The starting design was a helical minibinder of 94 residues, with its second and third helices lying across the strands of its target, an amino acid-binding protein from the PVC group. All structures and outcomes here were computed, so real binding may differ.

Target sequence: MNNIRQLSVFLENRPGHLGQVCRALAGAGINIVTMTLADTTEFGIIRLIIREWREAKDILERAGFTVKATDVLAIEVADEPGGLEAVLRTAAGAGLSVEYMYAFARGTGNKAMIVICFDDPAAAAAALRTAGAGVISAEEFYSEKQK

Starting binder sequence: SRRARLLEELLEILIAVRARLSDPRYARIAELAIAAVERLIREAEEGIDDPETRRSARQTIQQIKEFVDLAADEIPEDKKERLRRVLEELRRAS

Predicted starting complex, target first:
Amino acid sequence: MNNIRQLSVFLENRPGHLGQVCRALAGAGINIVTMTLADTTEFGIIRLIIREWREAKDILERAGFTVKATDVLAIEVADEPGGLEAVLRTAAGAGLSVEYMYAFARGTGNKAMIVICFDDPAAAAAALRTAGAGVISAEEFYSEKQK
Amino acid sequence: SRRARLLEELLEILIAVRARLSDPRYARIAELAIAAVERLIREAEEGIDDPETRRSARQTIQQIKEFVDLAADEIPEDKKERLRRVLEELRRAS
């Protein structure tokens, strides 16, 4: 399996809930690779990328949080004008819809890492790989030592 | 307007779904989703359409879609189909 698992944690809009999620994971020694928050007045969703996602999901559920695992794609794009646009154009040509996306820096190099949730993650992975897009496997994504 | 009708339909379905949910955590999220749709209806009725309000509305619709997927096994198939259709139409109408 090459897709990344994202955890989506549903939160009421109350102070301290994000901190509670972070503390529960830290207490178990679990590192969060990246995180983003999508919130509104009434409630929010924390999106977490974690190597130990099965253990993390169990921990958060036991702590009382409502958690869903979702397949997402990690895509490496050139940090140049049009890099992301080319990926999106390929996906649109294959009839795929982007539900949401978020970026995070990988540290070094002239490449950006984009996490994208598609309506059909398996079809998206296949179409993008066939088109030569830089879809990153879960194994490669979580590697700490890259050349 | 078409958007206002879709929001009213979404609200109606969410209320019906809430009444059938057995998991208290899903029921609570459904209550929050209902409150969020009521806010969107009020904003539409008041003519509030600034860019931040539009962004918040789109985010709310996406969050409700994610909730429907989370609770899918507890939602009757006919209501689930209606929810997904209305949510997708709202996304496209944004």

Binder Ile29, Leu32 and Leu70 covered a patch formed by target Phe10, Phe43 and Thr66. Around it, binder Arg28, Arg39, Lys65 and Glu66 made salt bridges to target Glu12, Glu42, Glu99 and Arg47, respectively.

## Design 1: Arg25Thr, Arg39Ser, Gln59Arg, Phe67Met

Arg39 had paired with target Glu42, and Gln59 had hydrogen-bonded to the target's Asp39 backbone, while Arg25 and Phe67 made only glancing contact. The design ranked far lower than the start and could not be placed reliably. Losing those polar links may have contributed.

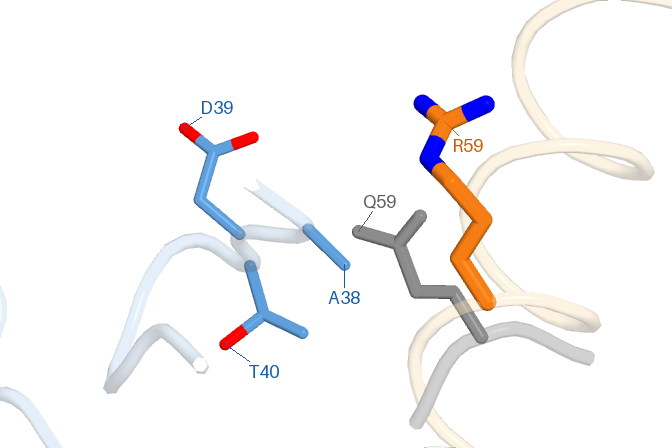
Gln59Arg is shown with the old side chain in gray, the new one in orange, and target Ala38, Asp39 and Thr40 in blue. Dashes in these pictures mark polar contacts in a single prediction; the text counts only contacts that most of the models share.

## Design 2: Arg25Glu, Ala36Leu, Glu66Arg, Phe67Met

Ala36 had rested against target Glu42, and Glu66 had paired with target Arg47. The four swaps brought a large predicted loss, leaving the binding mode uncertain. An arginine facing target Arg47 could be repelled, though that swap was not isolated.

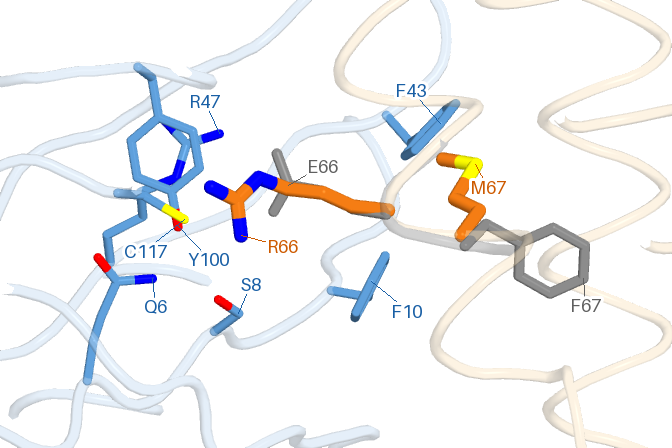
Glu66Arg and Phe67Met are overlaid on the earlier pose, near target Phe10, Phe43, Arg47 and Tyr100.

## Design 3: Arg25Thr, Ala33Leu, Thr60Ile, Arg91His

The original residues had only grazed the target, near its Gly64, Phe43, Thr40 and Glu99, respectively. This design underperformed badly in silico. No dependable complex emerged, and such light contacts did not explain why.

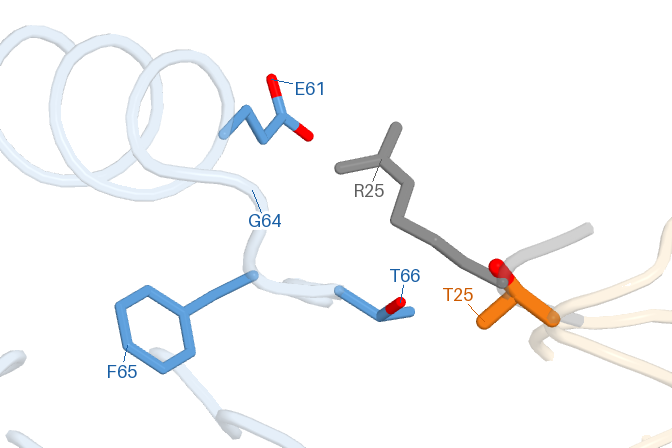
Arg25Thr is shown beside target Glu61, Gly64, Phe65 and Thr66.

## Design 4: Ala36Tyr

The small Ala36 had sat against Glu42 in a target loop. With tyrosine there, the binder was predicted to bind much more weakly, and its placement was unclear. Space was probably tight, which would also fit the loss in Design 2, where leucine held this position.

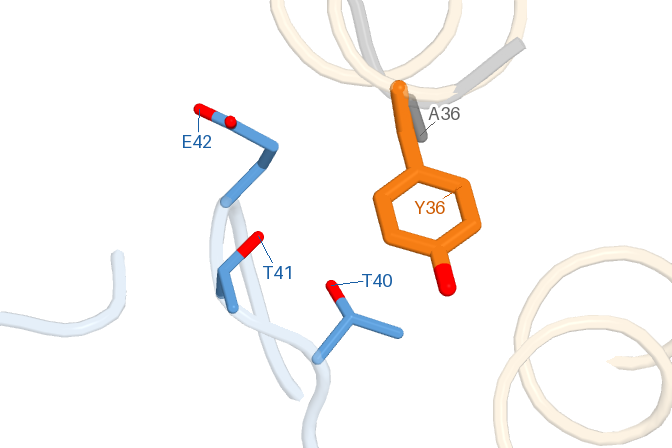
Ala36Tyr is shown with target Thr40, Thr41 and Glu42.

## Design 5: Arg25Phe

Arg25 had brushed target Glu61, Gly64, Phe65 and Thr66. The swap was computed to be highly unfavorable, with no trustworthy bound arrangement. Every design replacing this arginine fell sharply, so its charge near target Glu61 may have mattered more than its faint contacts suggested.

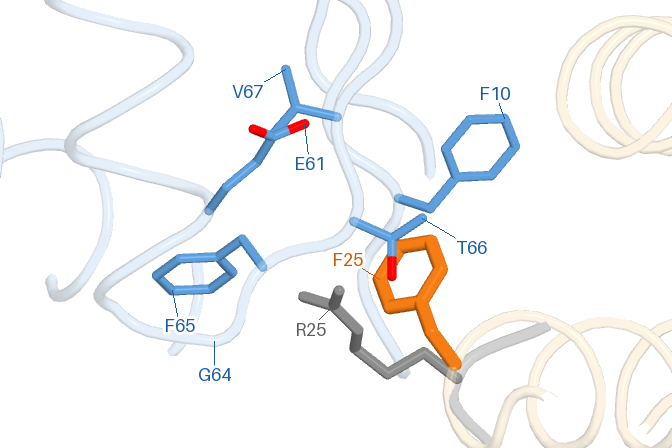
Arg25Phe is overlaid on the earlier pose, near target Glu61, Gly64, Phe65 and Thr66.

## Design 6: Glu66Ile

Glu66 had lain against target Phe10 and Ile45 while pairing with target Arg47. The design ranked lower than the start. Ile66 touched target Phe10 and Lys68, but the salt bridge was gone, as was binder Gln63's hydrogen bond to the target's Phe43 backbone. Nonpolar contact apparently could not make up for them.

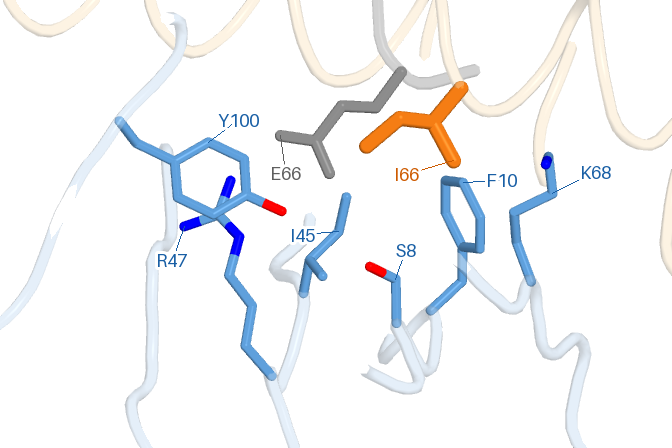
Glu66Ile is shown among target Phe10, Ile45, Arg47 and Lys68.

## Design 7: Ile29Leu

Ile29, on helix 2, had contacted target Phe10 and Thr66. The swap gave a predicted gain and was carried forward in the best design so far. Leu29 kept target Phe10, while both it and binder Tyr26 lost contact with target Thr66. The contacts did not explain the gain, although leucine generally suits a helix better than isoleucine does.

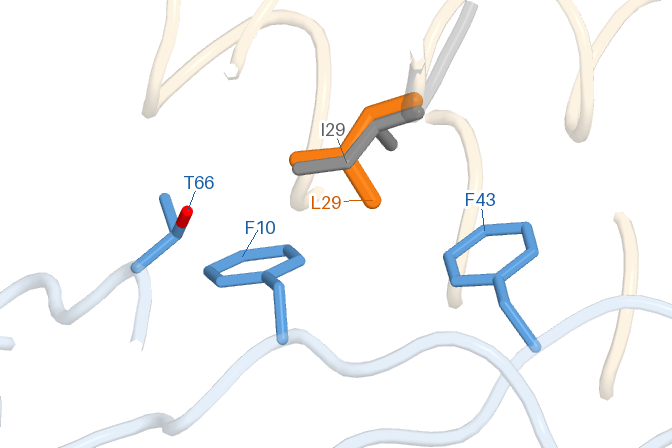
Ile29Leu is shown with target Phe10, Phe43 and Thr66.

## Design 8: Arg39Tyr

Arg39 had formed a salt bridge with target Glu42. The tyrosine version was predicted to bind more weakly than Design 7. Tyr39 found no lasting partner, and binder Gln63 lost its bond to the target's Phe43 backbone. This acidic loop seemed to prefer a positive neighbor.

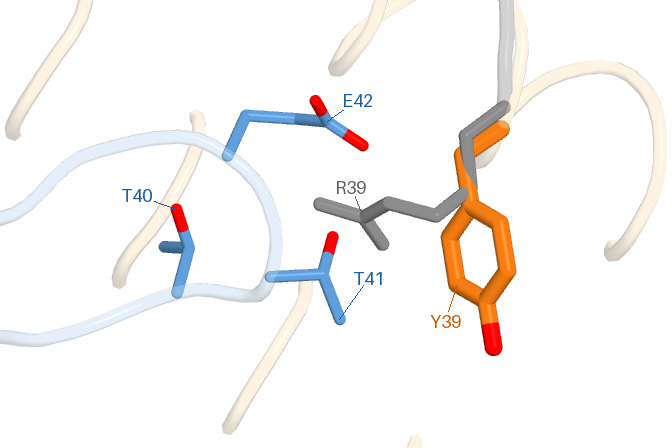
Arg39Tyr is shown near target Thr40, Thr41 and Glu42.

## Design 9: Lys65Asn

Lys65 had paired with target Glu99. The design ranked about level with the best design so far and was not kept. Asn65 hardly reached target Glu99, which now touched binder Gln62 and lay near the like-charged binder Asp69. This salt bridge appeared dispensable.

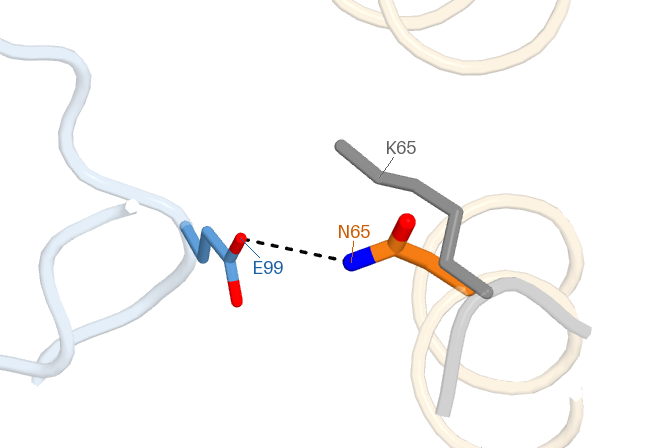
Lys65Asn is shown opposite target Glu99.

## Design 10: Ala36Leu, Gln59Leu, Gln63Ser, Glu66Asp

Gln59 and Gln63 had hydrogen-bonded to the target's Ala38 to Phe43 segment, with Ala36 beside target Glu42 and Glu66 paired with target Arg47. The result was a large predicted loss, without a credible docking position. Crowding at binder position 36 or shorter reach at 63 and 66 could have contributed.

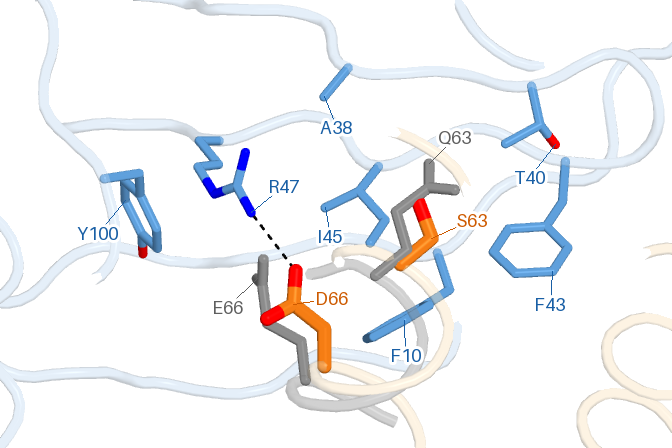
Gln63Ser and Glu66Asp are shown with target Ala38, Thr40, Phe43 and Arg47.

## Design 11: Ala33Phe, Gln59Ile, Thr60Ser, Gln63Thr

Ala33 and Thr60 had skimmed target Phe43 and Thr40, respectively, and both glutamines had bonded to the target's backbone. This combination outperformed Design 7 in silico and became the best design so far, with all four swaps retained.

Phe33 met target Phe10 and Phe43, and Thr63 touched both rings and target Ile45. Ile59 lay along target Ala38, Asp39 and Thr40, while Ser60 stayed marginal. Binder Glu66 left target Ile45 and gained a hydrogen bond to target Ser8. Fuller burial of the aromatic patch plausibly outweighed the glutamines' lost hydrogen bonds, though no single swap could be credited.

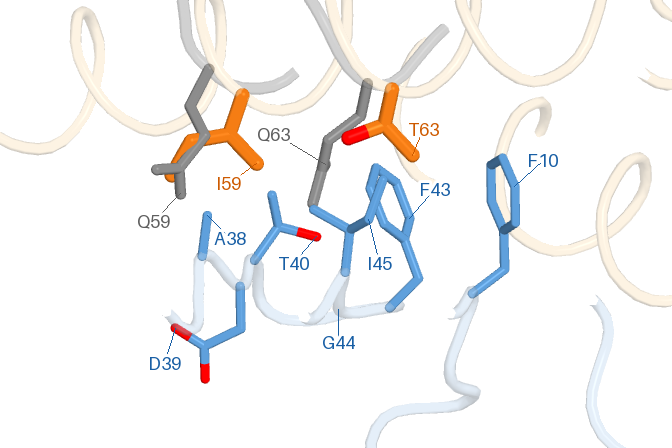
Gln63Thr and Gln59Ile are shown against target Phe10, Ala38, Asp39, Thr40, Phe43 and Ile45.

## Design 12: Arg39Tyr, Ile59Val, Phe67Arg, Asp69Gln

Arg39 had paired with target Glu42, Ile59 had covered target Ala38 to Thr40, Phe67 now leaned on target Phe10, and Asp69 had grazed target Lys68. The design ranked far lower than Design 11, with no reliable fit. Arg39Tyr had already been unfavorable alone, and a charge beside target Phe10 may have added to the cost.

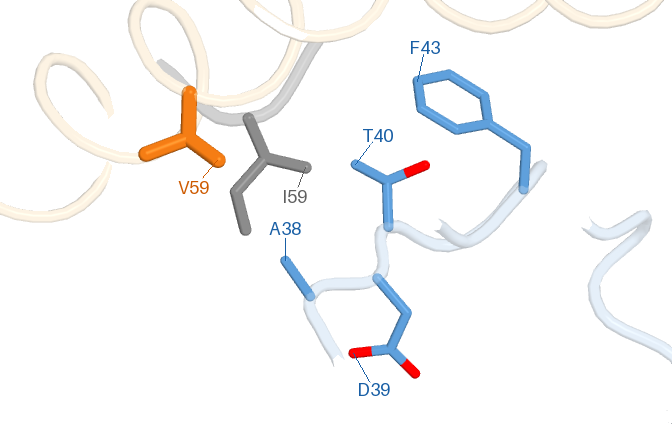
Ile59Val is overlaid on the earlier pose, beside target Ala38, Asp39, Thr40 and Phe43.

## Design 13: Leu32Arg

Leu32 had touched target Glu12 and Phe43. The swap was computed to be roughly neutral, and leucine stayed. Arg32 kept target Glu12 but left target Phe43 for Glu42, hydrogen-bonding to its backbone. The polar gain may have balanced the nonpolar loss.

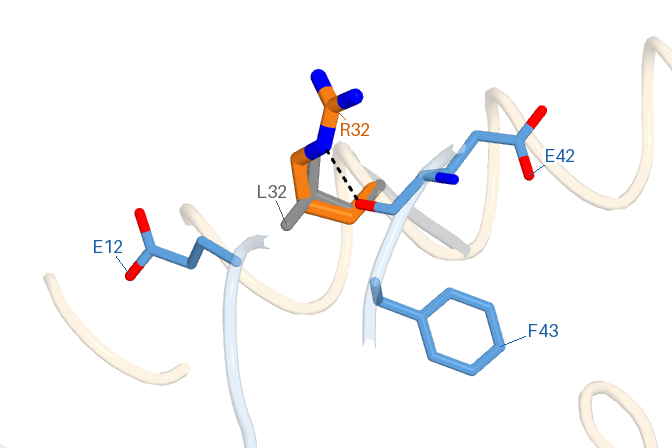
Leu32Arg is shown with target Glu12, Glu42 and Phe43.

## Design 14: Asp69Lys

Asp69 had made slight contact with target Lys68. Predicted binding was essentially unchanged, and the swap was not kept. Lys69 settled against target Lys68 despite their like charges, suggesting that charge mattered little here.

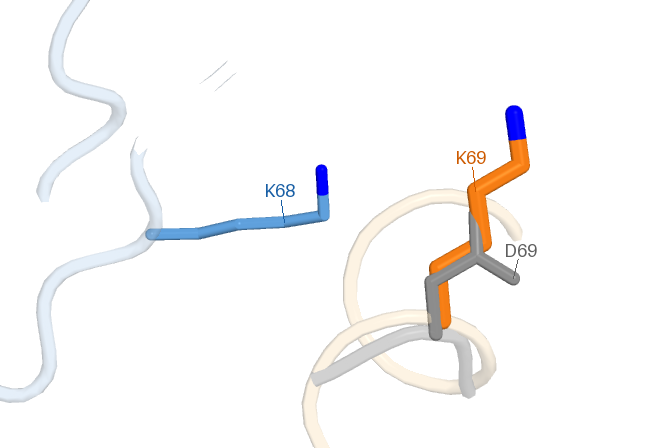
Asp69Lys is shown next to target Lys68.

## Design 15: Leu70Asp

Leu70 had rested on target Phe10 and Lys68. The design underperformed the best design so far in silico. Asp70 retained only the contact with target Lys68, without forming a salt bridge. Uncovering target Phe10 was the likely cost.

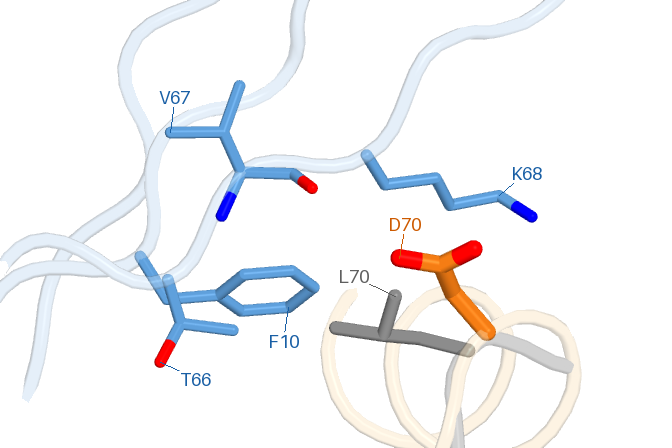
Leu70Asp is shown with target Phe10, Thr66, Val67 and Lys68.

## Design 16: Arg28Lys, Phe33Tyr, Ala35Lys, Ile59Leu

Arg28 had paired with target Glu12, Phe33 had spanned target Phe10 and Phe43, Ala35 had brushed target Glu42, and Ile59 had covered target Ala38 to Thr40. The design ranked about the same as Design 11 and was not kept. Lys28 preserved the salt bridge, and Lys35 remained peripheral. Tyr33 and binder Phe67 lost target Phe10, while Leu59 added target Phe43, so these mostly conservative changes may have offset one another.

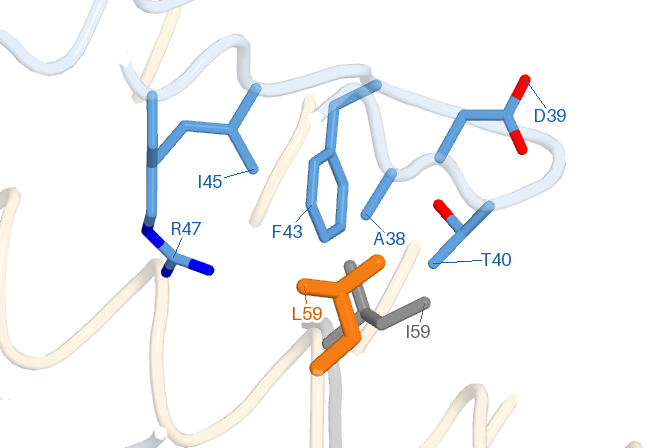
Ile59Leu is shown beside target Ala38, Asp39, Thr40 and Phe43.

## The best design and what the target favored

Design 11 was best overall, carrying Ile29Leu, Ala33Phe, Gln59Ile, Thr60Ser and Gln63Thr. It was predicted to bind far more tightly than the start, with a confidently modelled interface.

Final binder sequence: SRRARLLEELLEILIAVRARLSDPRYARLAELFIAAVERLIREAEEGIDDPETRRSARISIQTIKEFVDLAADEIPEDKKERLRRVLEELRRAS

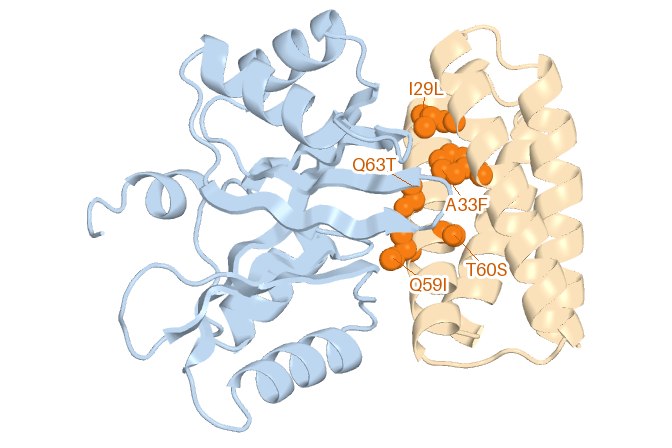
The final complex is shown with the target in pale blue, the binder in pale orange, and side chains that differ from the start as orange spheres.

The predictions favored nonpolar cover over target Phe10 and Phe43, supplied by binder Leu29, Phe33, Phe67 and Leu70 together with the compact Thr63. Isoleucine or leucine at binder position 59 fitted along target Ala38 to Thr40, though both were tried only alongside other swaps. Around this core, the predictions favored binder Glu66 facing target Arg47, binder Arg39 facing target Glu42, and arginine at binder position 25.

Binder positions 32, 65 and 69 tolerated the changes in charge that were tried. The predicted hazards were bulk at binder position 36, replacing the charged side chains at 25, 39 or 66, and putting a charge in place of the nonpolar cover on target Phe10.